Side-chain changes in a minibinder against a PIN domain-containing protein

The target is a PIN domain-containing protein from the TACK group.

Target sequence: MRLEEKLQTVVDTNFIIAIIFRDHEKHEEALKEWEIIEKAYLPLISLSELSYFLIKNGVNLEVVNEVISDPKIEIVPNTIEDVRFALANKEKIKGYDDFNDFLILSTAKRLDLPLLTFDKKLKMKS

Starting binder sequence: MIIPYTEEDLAAERRVREELRRRHGPRARISSLMVISAVLEGRGMSDEEIIRMLEERRRRLLQ

Folding the sequences together gives this model.
């Protein structure tokens, strides 16, 4: 259970998908978390991942603009520091998803914010 | 699984968001993600029915 005063967090693509689409197994949990979040920081790489998901599923890409427009969401550009953090963990990188996970984790670390995700692989890296 | 989001869904999201702003004032923070999810759940419903469903869902989630 998250504390009532947890106001700012980094989120990932899976969390965004969980909010939007009722069929996601974590849909209700995501909606509950979203109600109490004041500010969600979304790494830029996660918008690219969302776009891939939307294209793959035949969903209108304008959803990306709606995500960008949400007043709770701030998009955070990835940096060279994020890339160097991923490279420092190269032994744990077995695919592109792992590389992106380290970019996301680095973003949370440099902002000094928690990371809210339902993705077990990303949680384990944190 | 295919989860379409049509131009009609997008238009509905924008209409519902605008109406919620009218009801709650210009300072209201209307989450587009919450409205999108309600529009997708409420396909085939009127704008008013979608708004009612969204408000009922929000009350449930906050309890």
């Amino acid at each position: 259970m998250r504390l009532e005063e947890k106001l700012q967090t980094v989120v990932d693509t899976n969390f965004i998908i969980a909010i939007i689409f009722r069929d996601h197994e974590k849909h209700e949990e995501a909606l509950k978390e979203w109600e109490i979040i004041e500010k969600a920081y979304l790494p830029l790489i996660s918008l690219s991942e969302l776009s891939y998901f939307l294209i793959k599923n035949g969903v209108n890409l304008e959803v990306v603009n709606e995500v960008i427009s949400d007043p709770k969401i701030e998009i955070v550009p990835n940096t060279i520091e994020d890339v160097r953090f991923a490279l420092a963990n190269k032994e744990k990188i077995k695919g592109y998803d792992d590389f992106n996970d380290f970019l996301i984790l680095s973003t949370a670390k440099r902002l000094d914010l928690p990371l809210l995700t339902f993705d077990k692989k990303l949680k384990m890296k944190s | 699984m295919i989860i379409p989001y049509t131009e009609e869904d997008l238009a509905a999201e924008r209409r519902v968001r605008e109406e919620l702003r009218r009801r709650h004032g210009p300072r209201a923070r209307i989450s587009s993600l919450m409205v999108i999810s309600a529009v997708l759940e409420g396909r085939g419903m009127s704008d008013e029915e979608i708004i009612r469903m969204l408000e009922e869902r929000r009350r449930r989630l906050l309890q």

All structures and binding outcomes here are predictions, with no experiments behind them.

Trial 1. Changing the binder's isoleucine 36 to leucine and serine 37 to proline, both in helix 2, improved predicted binding. Leu36 kept isoleucine's contact with target Glu66, while Pro37 lay against target His27 instead of Ile20. The binder's Tyr5 now touched that Ile20 and hydrogen-bonded to its backbone, although binder Arg14 lost its salt bridges. The N-terminal loop may have settled in better, but neither change can take the credit alone. This became the current lead.

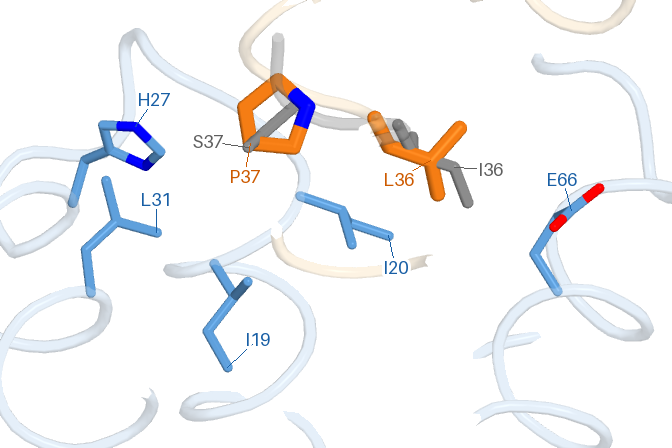
Isoleucine 36 to leucine and serine 37 to proline near target Ile20, His27 and Glu66, with old side chains gray, new ones orange and target residues blue. Here and below, any dashes link polar atoms that lie close in one sampled model; some don't hold up in repeat predictions, and the text doesn't count them.

Trial 2. With arginine 29 to lysine and serine 31 to leucine, predicted binding dropped sharply, and no reliable complex emerged. In the loop before helix 2, binder Arg29 had formed a salt bridge with target Glu38 and hydrogen bonds to the Glu38 and Pro71 backbones. Binder Ser31 had hydrogen-bonded to target Trp34 and Asp70. Lysine offers fewer hydrogen-bond donors and leucine's side chain has none, so either could have undone this network.

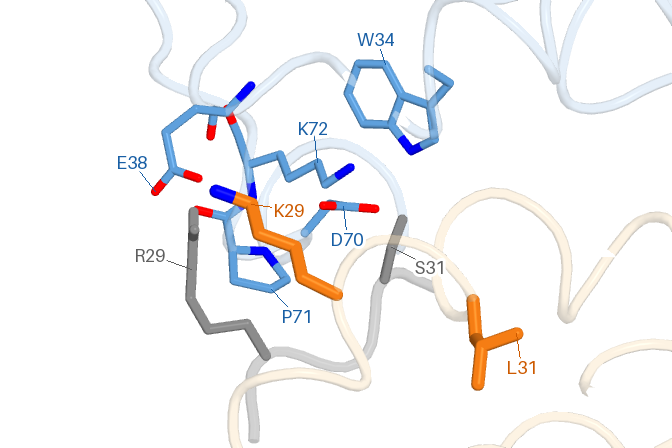
Arginine 29 to lysine and serine 31 to leucine, laid onto the earlier pose near target Trp34, Glu38, Asp70 and Pro71.

Trial 3. Serine 31 to asparagine with serine 32 to histidine seemed to hurt badly, leaving the modelled placement uncertain. Binder Ser32, at the start of helix 2, had hydrogen-bonded to target Glu66 and, through its own backbone, to Asp70. Both replacements are polar but larger than serine, so size and geometry may matter here as much as polarity.

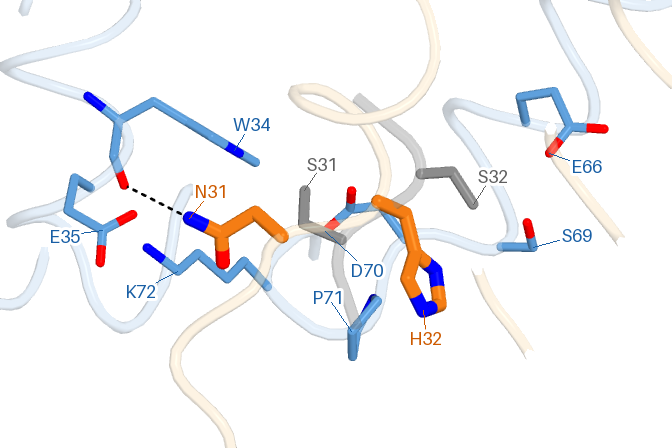
Serine 31 to asparagine and serine 32 to histidine beside target Trp34, Glu66 and Asp70.

Trial 4. Methionine 34 to leucine and glutamate 41 to aspartate were tried in helix 2, and binding fell, per the model. Binder Leu34 still touched target Trp34 and Glu35 but lost methionine's contact with target Leu31. Asp41 kept the salt bridge to target Arg22 without glutamate's additional packing. Both side chains are shorter, and the lost reach probably mattered.

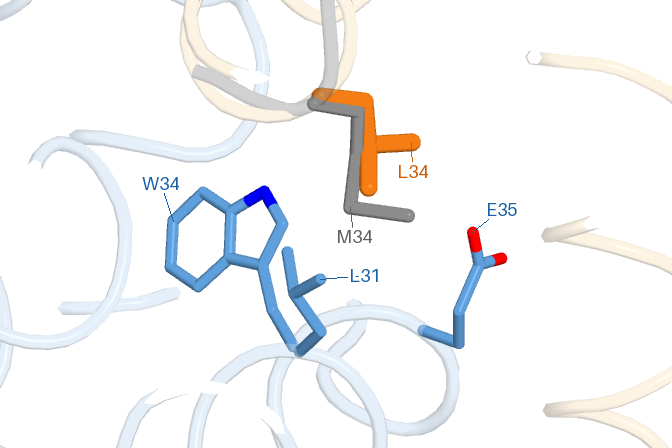
Methionine 34 to leucine near target Leu31, Trp34 and Glu35.

Trial 5. For the binder carrying serine 31 to proline and leucine 62 to glutamate, predicted association was strongly disfavored relative to the current lead, with no trustworthy docking. Proline removes the hydroxyl suited to target Trp34 and Asp70 and constrains the loop. Binder Leu62, in helix 3, had only grazed target Glu35, but a glutamate there could repel it.

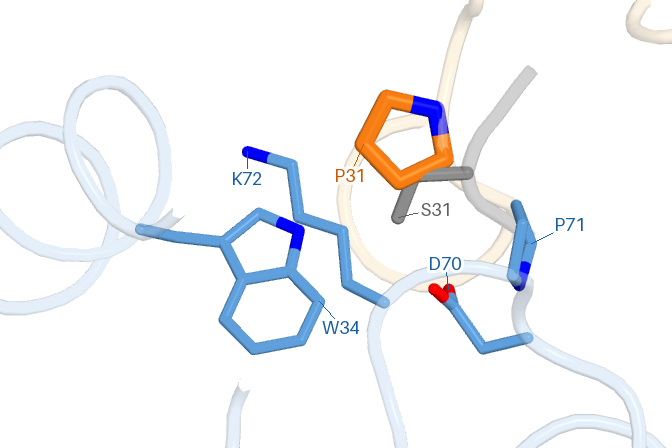
Serine 31 to proline beside target Trp34 and Asp70.

Trial 6. Expected affinity after arginine 17 to tyrosine and leucine 61 to arginine was greatly reduced, and the binder could not be placed with confidence. Tyrosine cannot replace the salt bridge from binder Arg17, in helix 1, to target Glu66. Binder Leu61 had rested against target Leu31 and Lys32, where arginine would bring positive charge to a hydrophobic residue and a like charge.

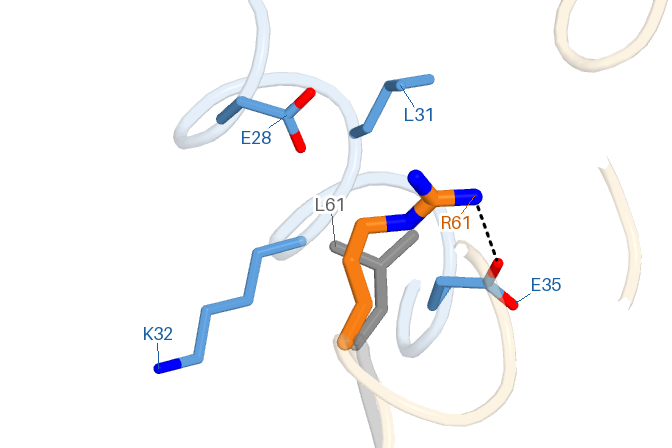
Leucine 61 to arginine among target Glu28, Leu31, Lys32 and Glu35.

Trial 7. The predicted effect of tyrosine 5 to valine with methionine 34 to leucine was a large loss of engagement, and no dependable binding mode remained. Binder Tyr5 had covered target Ile20, Phe21, Val59 and Val63 while hydrogen-bonding to the Ile20 backbone. Valine is too small to span that patch. The leucine change had appeared in the milder loss of trial 4, which casts suspicion on the valine.

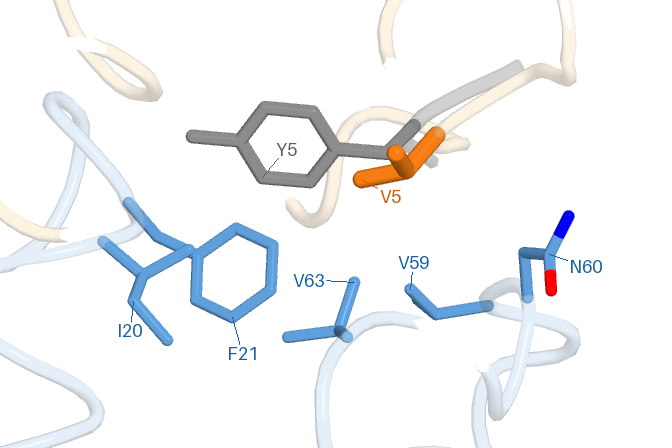
Tyrosine 5 to valine near target Ile20, Phe21, Val59 and Val63.

Trial 8. Given tyrosine 5 to leucine and glutamate 41 to aspartate, computed binding fell steeply. Binder Leu5 retained target Val59 and Val63 but lost Ile20, Phe21 and the hydrogen bond. Asp41 again kept only its salt bridge to target Arg22. Together with trial 7, this suggests that position 5 needs tyrosine's reach or hydrogen bonding as well as hydrophobicity.

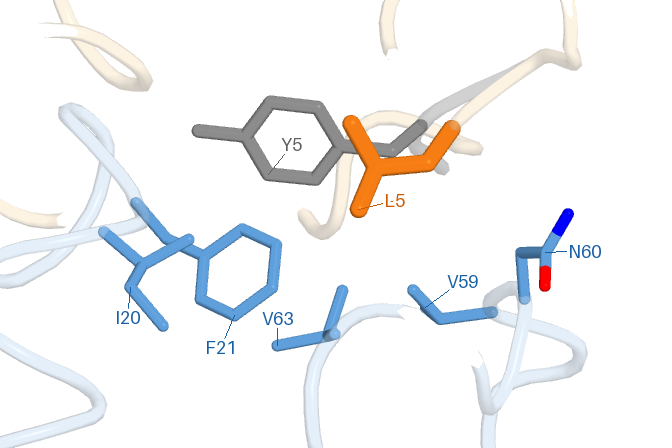
Tyrosine 5 to leucine near target Ile20, Phe21, Val59 and Val63.

Trial 9. Glutamate 13 to arginine with serine 31 to phenylalanine appeared very damaging in the prediction. Binder Arg13, in helix 1, turned a like-charge pairing with target Glu66 into a salt bridge. However, binder Phe31 only brushed target Trp34 and lost serine's hydrogen bonds, and neighboring Ser32 rearranged its own. Disruption of this loop plausibly outweighed any electrostatic gain.

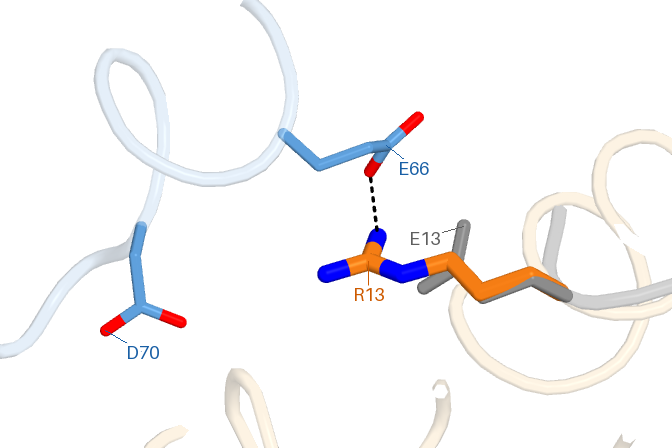
Glutamate 13 to arginine near target Glu66 and Asp70.

Trial 10. When glutamate 7 to arginine and methionine 34 to proline were tried, modelled binding dropped a long way. Binder Glu7 had hydrogen-bonded to target Asn60, whereas Arg7 found no lasting partner. Binder Pro34 touched only target Trp34, giving up Leu31 and Glu35. Proline may simply be too compact to cover methionine's surface.

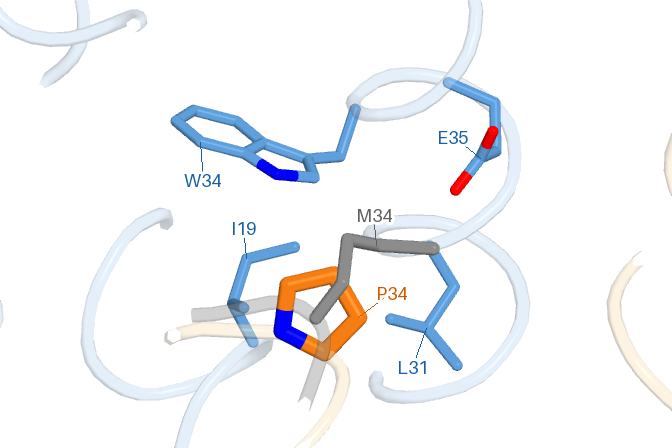
Methionine 34 to proline near target Leu31, Trp34 and Glu35.

Trial 11. With tyrosine 5 to valine and leucine 36 to serine, predicted association was far less favorable than for the current lead, and the binder's position was unresolved. The aromatic ring was again missing from the target's Ile20 and Phe21 patch, and serine offers little to replace binder Leu36 against target Glu66. Since the valine also featured in trial 7, the serine's own cost is unclear.

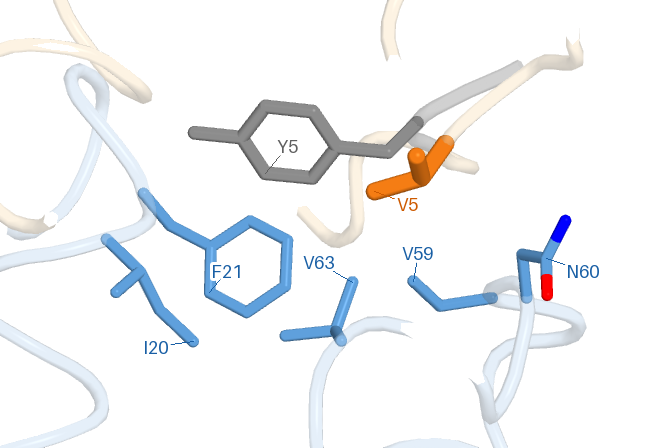
Tyrosine 5 to valine, laid onto the earlier pose near target Ile20, Phe21, Val59 and Val63.

Trial 12. Predicted affinity after proline 4 to arginine and methionine 34 to histidine was much lower, without a credible bound structure. Binder Pro4 had leaned on target Val59, a hydrophobic partner poorly suited to arginine. Histidine's rigid, polar ring may also follow target Leu31 and Trp34 less well than flexible methionine.

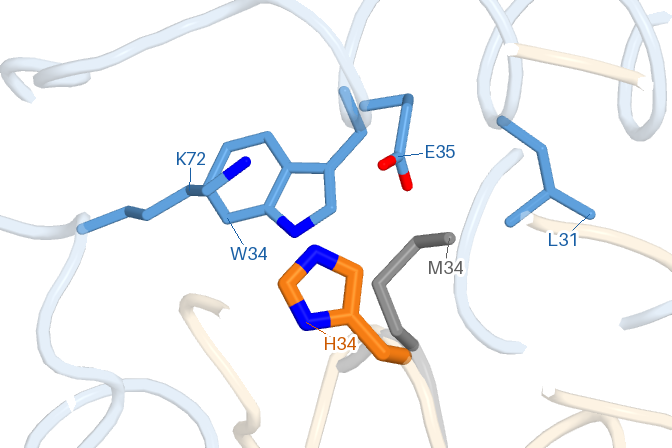
Methionine 34 to histidine, laid onto the earlier pose near target Leu31, Trp34 and Glu35.

Trial 13. Tyrosine 5 to leucine with leucine 33 to glutamine severely reduced computed engagement, and no convincing complex formed. Binder Leu33, in helix 2, had nestled among target Ile16, Ile19, Trp34, Val67 and Ile73, where a polar amide would be costly to bury. The position 5 leucine had already accompanied a large loss, so glutamine cannot be blamed alone.

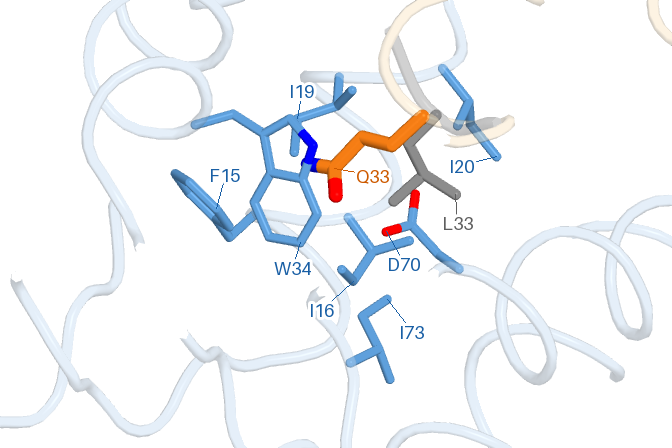
Leucine 33 to glutamine, laid onto the earlier pose among target Ile16, Ile19, Trp34 and Ile73.

Trial 14. Given isoleucine 2 to alanine and glutamate 13 to glutamine, predicted binding rose. Binder Ala2 gave up isoleucine's contacts with target Phe21, Phe53 and Asn57, while binder Pro4 picked up Phe21. Neutral Gln13 only skimmed target Glu66, removing a like-charge pairing. Binder Arg14 regained its salt bridge to that glutamate as Arg17 switched to a hydrogen bond with target Ser69. Relief of repulsion is a plausible explanation, though the changes were not tested separately. Both were carried forward in the current lead.

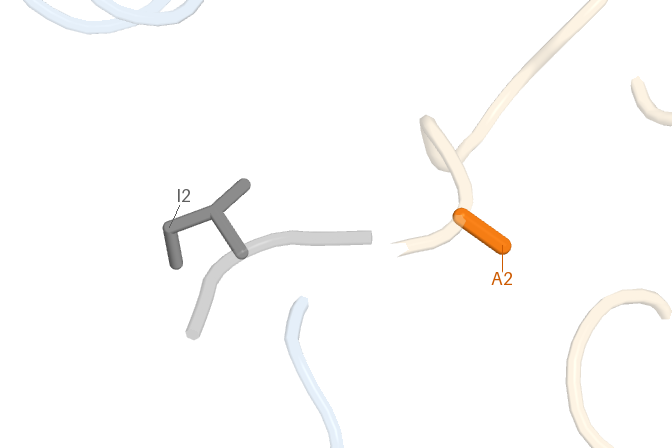
Isoleucine 2 to alanine, with the old binder laid onto the new pose and no target residue close enough to be drawn.

Trial 15. Glutamate 41 to arginine with leucine 61 to valine seemed to hurt modelled binding. Binder Arg41 replaced the salt bridge to target Arg22 with a like-charge encounter. The shorter Val61 kept target Lys32 and touched Glu35 but lost target Leu31. Repulsion and reduced hydrophobic contact could both have contributed.

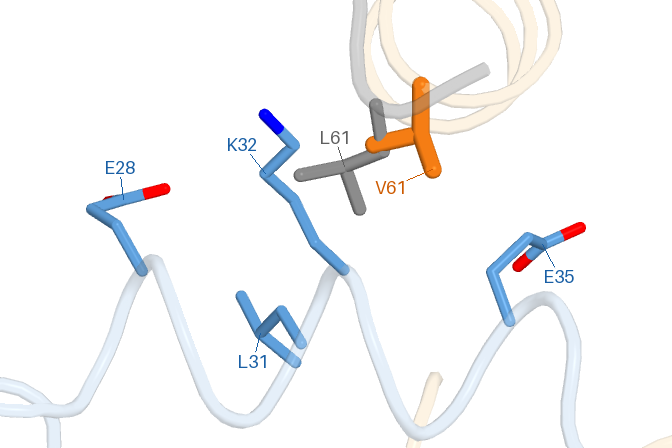
Leucine 61 to valine near target Leu31, Lys32 and Glu35.

Trial 16. Leucine 33 to serine and glutamate 41 to proline were tried, and binding fell heavily, per the model. Binder Ser33 touched target Trp34 and hydrogen-bonded to Asp70 but no longer reached Ile19, Val67 or Ile73. Pro41 still contacted target Arg22, without a salt bridge. The emptied hydrophobic pocket is a likely cause, possibly compounded by proline straining helix 2.

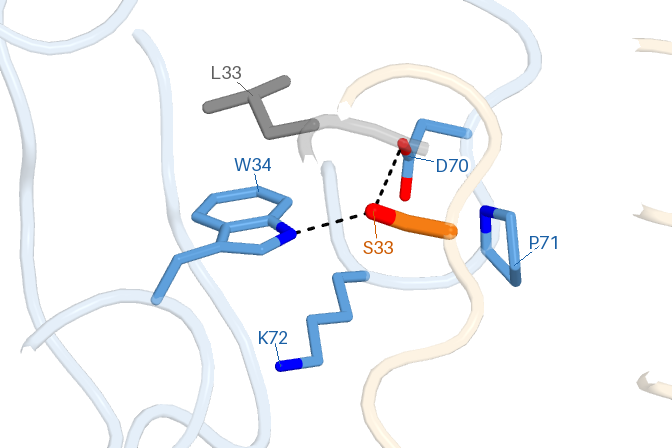
Leucine 33 to serine near target Trp34 and Asp70, with the old binder laid onto the new pose.

Trial 17. For the binder carrying threonine 6 to asparagine and proline 37 to leucine, predicted association was heavily disfavored against the current lead. Binder Asn6 lost threonine's faint contact with target Asn60. Leu37 kept target His27 and added Leu31, while binder Leu33 slipped away from target Ile73. These small shifts do not readily explain so large a drop.

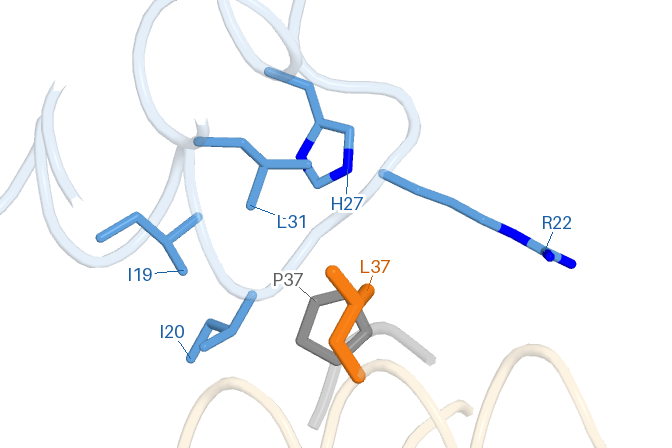
Proline 37 to leucine near target His27 and Leu31.

The best design overall came from trial 14 and was predicted to bind far better than the start, with a confidently modelled interface. It carries isoleucine 2 to alanine, glutamate 13 to glutamine, isoleucine 36 to leucine and serine 37 to proline.

Final binder sequence: MAIPYTEEDLAAQRRVREELRRRHGPRARISSLMVLPAVLEGRGMSDEEIIRMLEERRRRLLQ

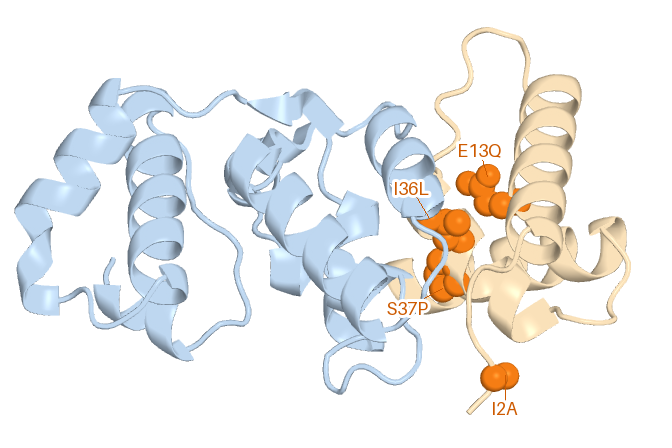
The whole final complex, with the target pale blue, the binder pale orange and side chains that differ from the start as orange spheres.

Because every change came in a pair, the preferences at single positions are inferences. The predictions favor a binder that covers the target's hydrophobic surfaces with tyrosine at position 5, across Ile20, Phe21, Val59 and Val63, and leucine at 33, among Ile19, Trp34, Val67 and Ile73. Around target Leu31, they favor the reach of methionine at binder position 34 and leucine at 61. Leucine at 36 and proline at 37 work well together in the models.

For the polar contacts, the predictions favor a small serine at binder position 31, hydrogen-bonded to target Trp34 and Asp70, supported by binder Ser32 and by Arg29 reaching target Glu38. They also favor glutamate at binder position 41 opposite target Arg22, and neutral glutamine at 13 with arginine at 14 near target Glu66. The things to avoid are smaller or more polar replacements at binder positions 5, 33 and 34, bulk or proline at 31, and like charges facing target Arg22 or Glu66.